The starting design is an antibody Fv set against the β-strands of an SRPBCC domain-containing protein from Actinomycetes. All structures and binding outcomes here are computed, and none has been measured experimentally.

Target: MEVAADIKGHADTVWSAIRQALGAGAVGQPVDARGLTGHVERIGASPGPNELLLSLTDPVTGFLGFFAHDKSDGSTMASIQGWLFSDDAPDYIEREQPAWQAWLEGLDTEAAHR

Starting design: VH: QVQLQESGAEVMKPGASVKISCKATGYKITSYRMEWMKQRPGGGLEYIGEINVKYDYIYYNEKFKGKATFTADTSSNTAYMQLSSLTSEDSAVYYCARARFSDGYWGQGTTLTVSS VL: DIELTQSPATLSVTPGDSVSLSCRASQSASFLLHWYQQKSHEPPRLLIKYTFILSSGIPSRFSGSGSGTDFTLSINSVETEDFGMYFCGQMSFLSITFGGGTKLEIK

Co-folded model of the target and the binder:
């Protein structure tokens, strides 16, 4: 599964908004990502790549990666990459991929500065 | 059937430039990012970078900044990689690929020989 | 960047032997490591995805194990068509990286 969106602003700001929206601060921290339960498996540290990887346990198993990439025009391509292993992963993807797309497009980068 | 068809082998002089093509069939290049790989004789694969045509996003591995340039033509469903200022270090097989999500689609490879 | 180190560089075996190939990561790749087979003058062929999962059409004599930083490709009873190069690769970081490869050759 992959979704992506163009987002105004630099990748560092978008990445901070992603971390804040997920409550993701450190490796091992429990997370609930739109109903997916898991923990932070990997998180980029400054200076470093703007990436967050979640290990998932419920309702699907696998991994969900969040990335922010700088573009040459000063905007960001943000993406969510899913590596899902459950037998119900195809049904999850069909149902939830549009919702993840909307979630990504709806990121509030202004709230990350508050 | 997803296929990636690369352009033919090239023999070039040092200092020249070359443009390698990768024509996709069975899907639109606007639907998936495309990666480029280098494999020198004796075997290691190196990631050059990638293009996401839909979002106009290009990433170059630091080693290849200034060496490689990615473009695409959506009307011909073809991606391109240009290599500039060729040296003998650029002699390799070059692959385009759709590999990131274990997709497993690779071009047949383009052999580049740079001979002085 | 994450580095992948494969060992051994060369493995000489007789058909029917069972073998294990090692891939070690400089930092955790979780379970997001893949194995490729490459024969002369061919592109890589995906064997194992996500550490454990056989790619379509791959014989069950191939298997994968490991997690985090230590990964193993196992071939139970090597067949003559199995000789060639084997690479581990990861694609869950911003940069894609591959191991240096293991050559499986006939003794």
């Amino acid at each position: 599964m992959e979704v992506a969106a163009d987002i105004k602003g630099h990748a560092d700001t978008v990445w901070s908004a992603i971390r804040q929206a997920l409550g993701a601060g450190a490796v091992g921290q429990p997370v609930d990502a739109r109903g997916l339960t898991g923990h932070v498996e990997r998180i980029g540290a400054s200076p470093g790549p703007n990436e967050l990887l979640l290990s998932l346990t419920d309702p699907v198993t696998g991994f969900l990666g969040f990335f922010a990439h700088d573009k040459s025009d000063g905007s960001t391509m943000a993406s969510i990459q899913g590596w899902l292993f459950s037998d119900d992963a195809p049904d999850y993807i069909e149902r939830e991929q549009p919702a993840w797309q909307a979630w990504l497009e709806g990121l509030d980068t202004e709230a990350a500065h508050r | 059937q997803v296929q990636l068809q690369e352009s033919g082998a090239e023999v070039m002089k040092p200092g020249a430039s070359v443009k390698i093509s990768c024509k996709a069939t069975g899907y639109k290049i606007t639907s998936y990012r495309m990666e480029w790989m280098k494999q020198r004789p004796g075997g290691g694969l190196e990631y050059i970078g990638e293009i996401n045509v839909k979002y106009d996003y290009i990433y170059y591995n630091e080693k290849f900044k200034g060496k490689a340039t990615f473009t695409a033509d959506t009307s011909s469903n073809t991606a391109y990689m240009q290599l500039s200022s060729l040296t003998s270090e650029d002699s390799a097989v070059y692959y385009c690929a759709r590999a990131r999500f274990s997709d497993g689609y690779w071009g047949q490879g383009t052999t580049l020989t740079v001979s002085s | 960047d994450i580095e992948l180190t494969q060992s051994p560089a060369t493995l000489s075996v007789t058909p029917g032997d069972s073998v294990s190939l090692s891939c070690r990561a400089s930092q955790s790749a979780s379970f997001l490591l893949h194995w490729y087979q490459q024969k002369s003058h061919e592109p890589p062929r995906l064997l194992i995805k996500y550490t454990f999962i056989l790619s379509s059409g791959i014989p069950s004599r191939f298997s994968g194990s490991g997690s985090g930083t230590d990964f193993t490709l196992s071939i139970n009873s090597v067949e003559t068509e199995d000789f060639g190069m084997y690479f581990c690769g990861q694609m869950s970081f911003l940069s894609i990286t591959f191991g240096g490869g293991t050559k499986l050759e006939i003794k």

Residues are numbered sequentially along each chain. Heavy-chain R33 forms a salt bridge with target E2, while heavy-chain N52, Y55 and Y57 gather around target M77. Heavy-chain F101 and light-chain L32 and Y50 meet target W83, and light-chain CDR-L3 reaches target R42 and E51. Each variant is compared with the baseline, the best design so far.

## Variant 1

What happens with heavy-chain R33N and Y55F plus light-chain L32R?

Result: Computed binding drops sharply, and no reliable pose emerges. Asparagine cannot reproduce the salt bridge to target E2, phenylalanine lacks tyrosine's hydroxyl, and arginine brings charge to a position facing hydrophobic target L53, F63 and W83. Any of these could contribute. The baseline stays.

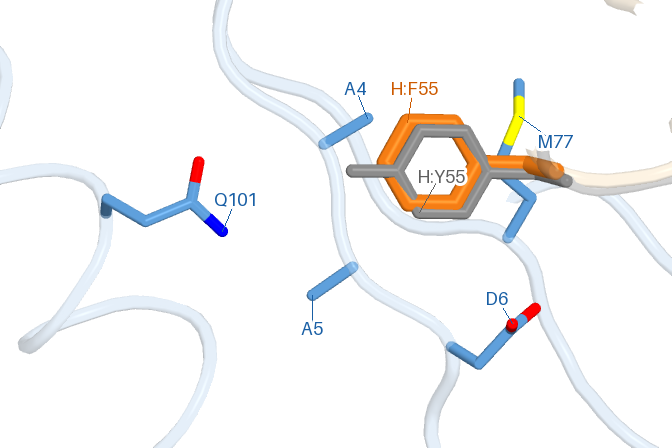
Heavy-chain Y55F overlaid on the baseline pose near target A4, A5 and M77, with the old side chain gray, the new one orange and target residues blue. These views use one predicted model apiece and draw its polar contacts as dashes; only those that persist from model to model count as bonds in the text.

## Variant 2

How do heavy-chain D56E and Y57Q fare with light-chain Y50G?

Result: The predicted loss is large, and the variant's placement is uncertain. Heavy-chain D56 only grazes target K71, so the lost aromatic rings are likelier causes: heavy-chain Y57 covers target H69 and M77, and light-chain Y50 covers target W83 and F85.

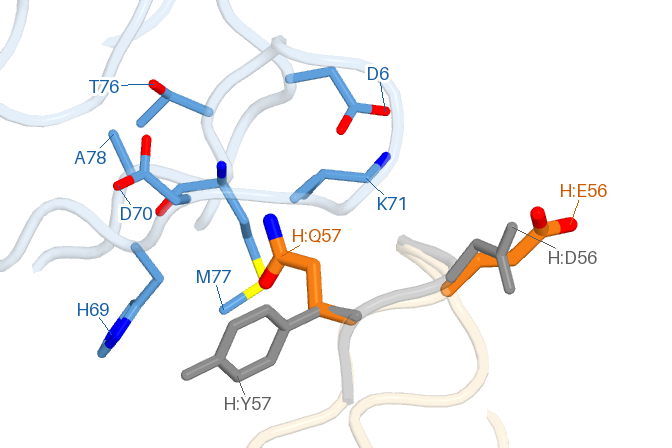
Heavy-chain Y57Q and D56E overlaid on the baseline pose near target H69, K71 and M77.

## Variant 3

What follows from heavy-chain Y55L with light-chain L32E and I53V?

Result: The set is predicted to destabilize the complex severely, leaving no dependable pose. Leucine cannot make the tyrosine's side-chain hydrogen bond to the target A4 backbone, glutamate puts charge beside a hydrophobic patch, and valine has less reach toward target F85. Their effects cannot be separated.

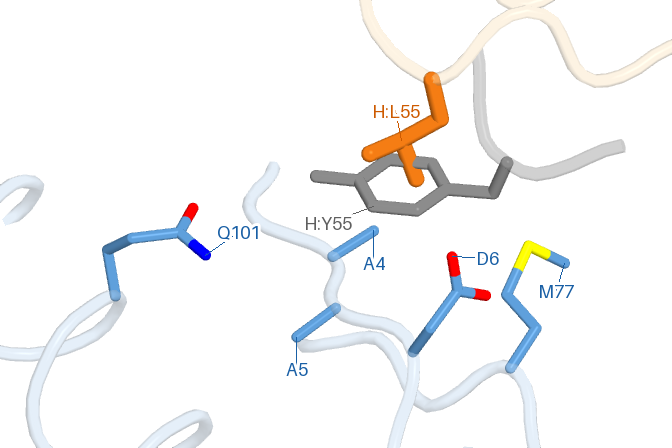
Heavy-chain Y55L near target A4, A5 and M77.

## Variant 4

What does light-chain L32H, in CDR-L1, do alone?

Result: It is predicted to impair binding greatly, and the pose is unresolved. The original leucine nestles against target L53, F63 and W83. Histidine, flat and polar, probably suits that greasy surface poorly, as arginine and glutamate may have. Leucine stays.

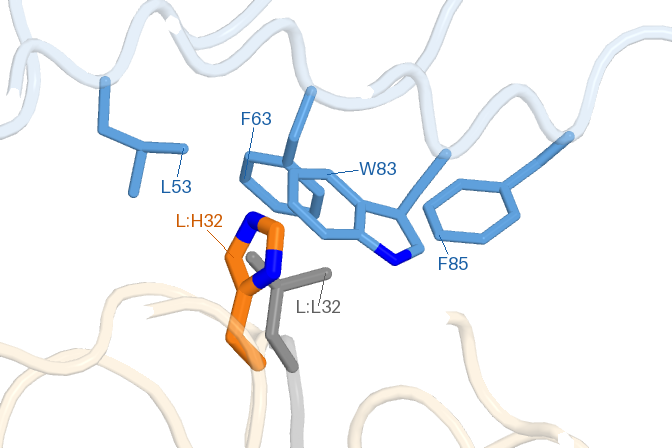
Light-chain L32H near target L53, F63 and W83.

## Variant 5

What is the effect of heavy-chain F101P in CDR-H3?

Result: Computed binding goes down. Phenylalanine lies against target E2, Q81 and W83, whereas proline only brushes E2 and W83, apparently too short to fill the space. Light-chain S28 gains a backbone hydrogen bond with target R42, but light-chain S30 loses touch with target F63.

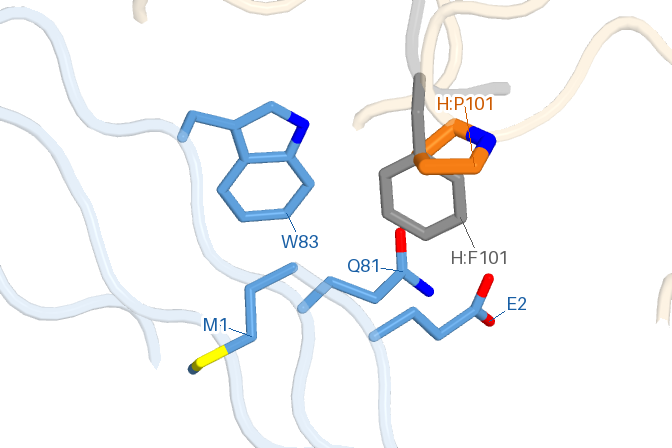
Heavy-chain F101P near target E2, Q81 and W83.

## Variant 6

What about heavy-chain F101R with light-chain S28F and F93M?

Result: This is a predicted loss, with no trustworthy pose. Arginine replaces a hydrophobic contact with target W83, a bulky ring replaces a serine skimming target E41 and R42, and methionine replaces the ring against target R42. Which matters most is unclear.

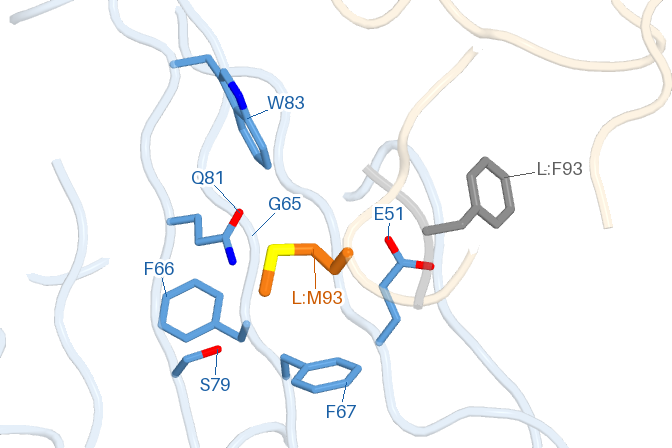
Light-chain F93M near target E51, F67 and Q81.

## Variant 7

What does heavy-chain Y55H, in CDR-H2, do alone?

Result: It is predicted to improve binding. Histidine gives up the hydrogen bond to the target A4 backbone but forms one with target D6. It keeps the contacts with target A4, A5 and M77 and the backbone hydrogen bond with target K71. A compact ring able to donate a hydrogen bond seems well matched to this acidic neighbor. This variant becomes the baseline.

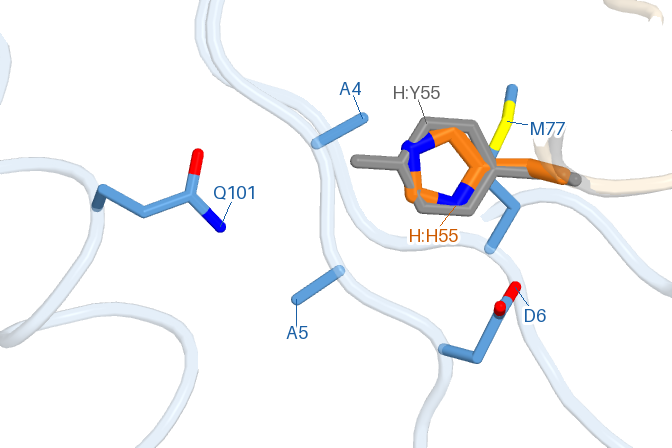
Heavy-chain Y55H near target A4, D6 and M77.

## Variant 8

How do heavy-chain N52Y, Y57F and F101L fare together?

Result: Computed binding goes up, and all three are carried forward. Heavy-chain Y52 offers target M77 a broader surface, F57 still covers target H69 and M77 without the hydrogen bond to H69, and L101 retains the contacts with target E2, Q81 and W83. Light-chain S28 adds a backbone hydrogen bond with target R42, and light-chain F93 and L94 add contact with target E51 and H69, respectively. Better overall seating may explain the gain, but no single mutation can be credited.

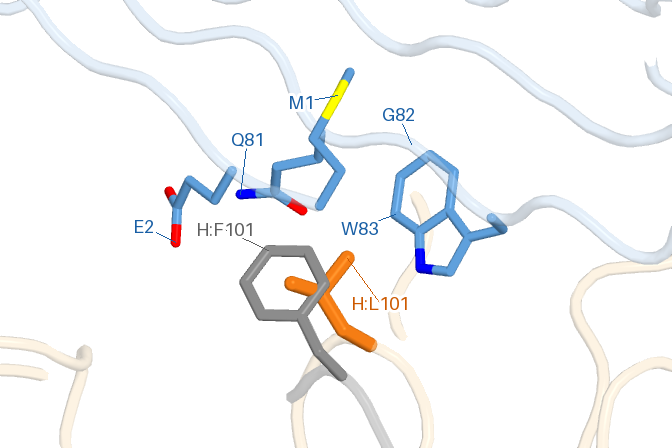
Heavy-chain F101L near target E2, Q81 and W83.

## Variant 9

What happens with heavy-chain Y52K plus light-chain F31W and Y50F?

Result: A large predicted loss follows, although the new contacts look reasonable. Lysine stays against target M77 and adds a salt bridge to target E2, tryptophan still meets target F63, and phenylalanine adds F63 to its contacts with target W83 and F85. Elsewhere, hydrogen bonds disappear between heavy-chain R33 and target S79 and between light-chain S28 and target R42. These changes only partly explain so large a drop.

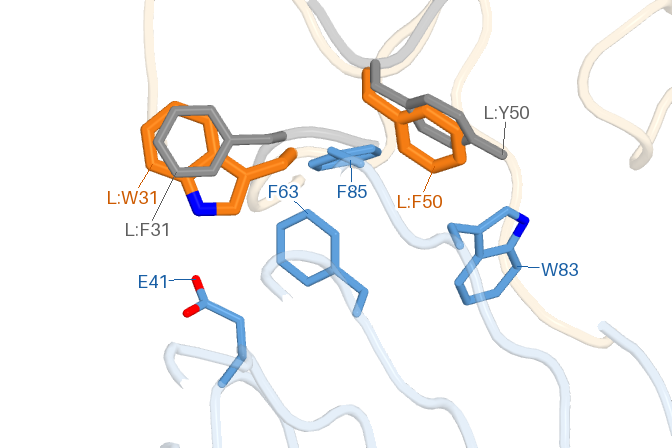
Light-chain Y50F and F31W near target F63, W83 and F85.

## Variant 10

What comes of heavy-chain R33K and H55N with light-chain F93N?

Result: They are predicted to impair binding severely, and no convincing pose is found. Lysine keeps the charge but may not bridge target E2 and S79 as arginine does. The asparagines remove the rings beside target D6 and beside target R42 and E51. The cause remains open.

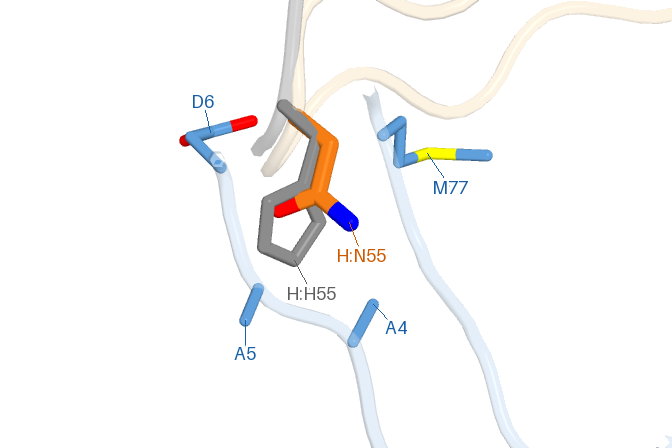
Heavy-chain H55N overlaid on the baseline pose near target A4, D6 and M77.

## Variant 11

How do heavy-chain R33H and L101G behave with light-chain F31L?

Result: The combination is predicted to destabilize the complex. Histidine reduces the target E2 salt bridge to a hydrogen bond and loses target S79. Glycine scarcely reaches target W83, echoing proline at this position. The new leucine still meets target F63, but neighboring light-chain L32 no longer does. The loss plausibly reflects a thinner interface.

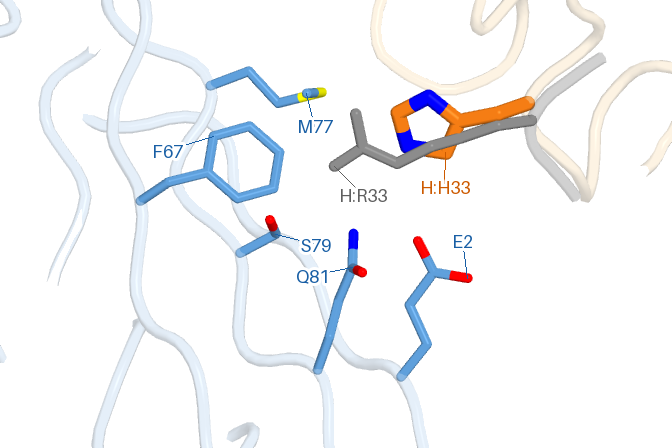
Heavy-chain R33H near target E2 and S79.

## Variant 12

What about heavy-chain H55E with light-chain A29E and F31L?

Result: Computed binding falls steeply, with no credible pose. Glutamate in place of histidine may repel target D6. Light-chain A29, which only skims target R42, also becomes acidic, and the ring against target F63 is removed, so repulsion is just one possible cause.

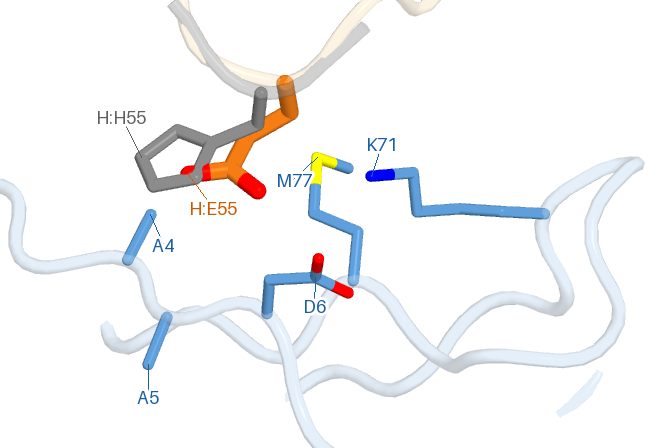
Heavy-chain H55E near target A4, D6 and K71.

## Variant 13

What follows from heavy-chain I58S with light-chain M91P and F93S?

Result: This is a predicted gain, and the variant becomes the baseline. Light-chain S93 leaves target R42, hydrogen-bonds to target E51 and Q81, and touches target F67. Light-chain P91 meets target W83, where methionine had no lasting contact. Heavy-chain position 58 makes no consistent contact before or after.

Heavy-chain R100 also gains a salt bridge to target E2, while heavy-chain Y52 and F57 reach target A4 and F67, respectively. Light-chain L94 loses target H69. A reshaped CDR-L3 may let the Fv settle closer, though no mutation is tested alone.

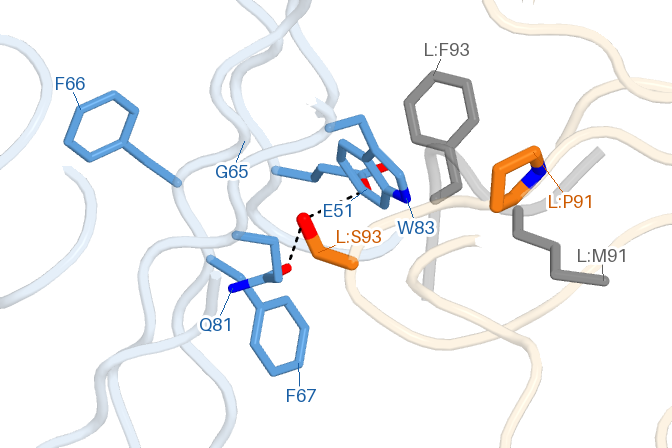
Light-chain F93S and M91P near target E51, Q81 and W83, with the old binder overlaid on the new pose.

## Variant 14

What does heavy-chain R100Y, in CDR-H3, do alone?

Result: It is predicted to destabilize the complex strongly. Tyrosine rests against target Q81 but loses the salt bridge to target E2 and the backbone hydrogen bond with target W83. Heavy-chain L101 also parts from target W83, and heavy-chain F57 from target F67. Arginine's charge and reach probably help hold this loop in place.

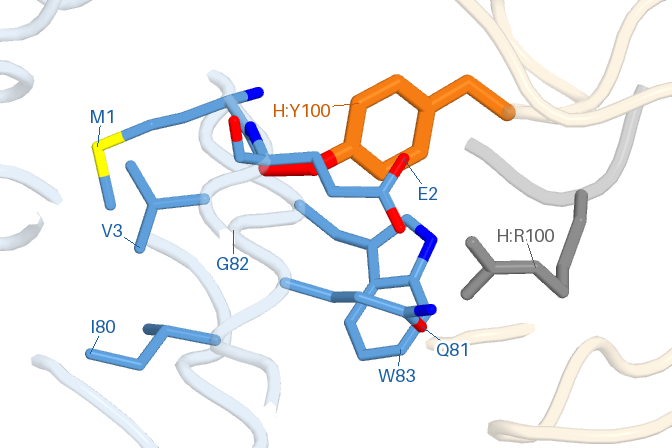
Heavy-chain R100Y near target E2, Q81 and W83.

## Variant 15

How does heavy-chain H55N fare with light-chain Y50V and L94E?

Result: Computed binding goes down, so the baseline stays. Asparagine keeps only target M77, losing the hydrogen bonds with target D6 and K71. Valine keeps target F85 but not W83. Glutamate trades target F67 for H69 and a backbone hydrogen bond with target E51. Heavy-chain R100 loses its salt bridge too, and the added contacts apparently do not compensate.

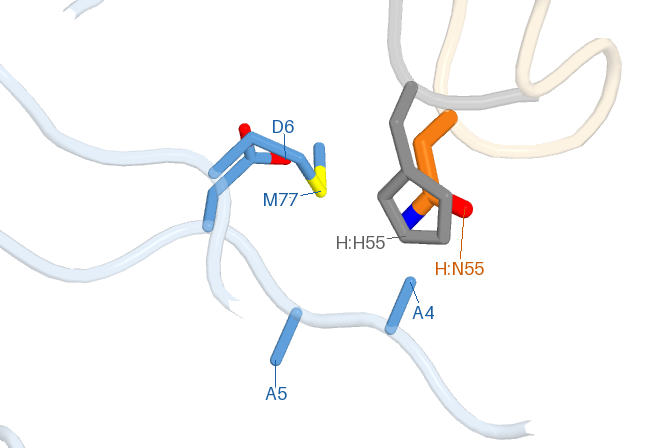
Heavy-chain H55N near target A4, D6 and M77.

## The final design

Variant 13 is the best overall, with a confidently modelled interface and a large predicted gain over the start. It carries heavy-chain N52Y, Y55H, Y57F, I58S and F101L, and light-chain M91P and F93S.

Final design: VH: QVQLQESGAEVMKPGASVKISCKATGYKITSYRMEWMKQRPGGGLEYIGEIYVKHDFSYYNEKFKGKATFTADTSSNTAYMQLSSLTSEDSAVYYCARARLSDGYWGQGTTLTVSS VL: DIELTQSPATLSVTPGDSVSLSCRASQSASFLLHWYQQKSHEPPRLLIKYTFILSSGIPSRFSGSGSGTDFTLSINSVETEDFGMYFCGQPSSLSITFGGGTKLEIK

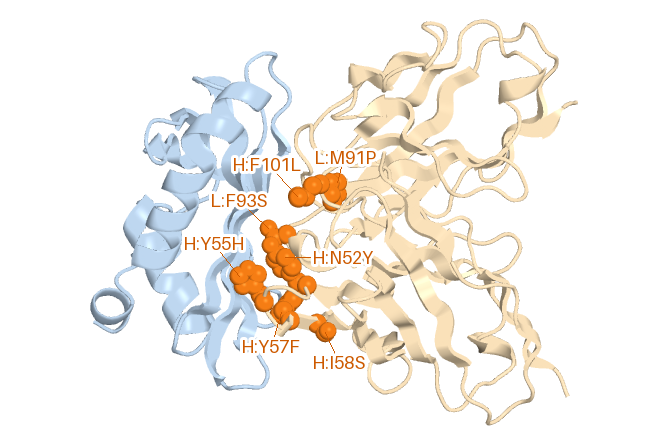
The final complex, with the target pale blue, the binder pale orange and side chains that differ from the start as orange spheres.

## What this target wants

The predictions favor hydrophobic cover for target L53, F63, W83 and F85, supplied by light-chain L32 and Y50 and a substantial nonpolar side chain, such as leucine, at heavy-chain 101. They favor arginines at heavy-chain 33 and 100 facing target E2, and histidine at heavy-chain 55 beside target D6. Aromatic rings at heavy-chain 52 and 57 around target M77, and light-chain P91 and S93 near target W83, E51 and Q81, are supported only as parts of combinations.

The clearest things to avoid, each a predicted loss on its own, are histidine at light-chain 32, proline at heavy-chain 101 and tyrosine at heavy-chain 100. More tentatively, the predictions disfavor charge against the hydrophobic patch, an acid beside target D6, and shrinking the side chains that cover target W83.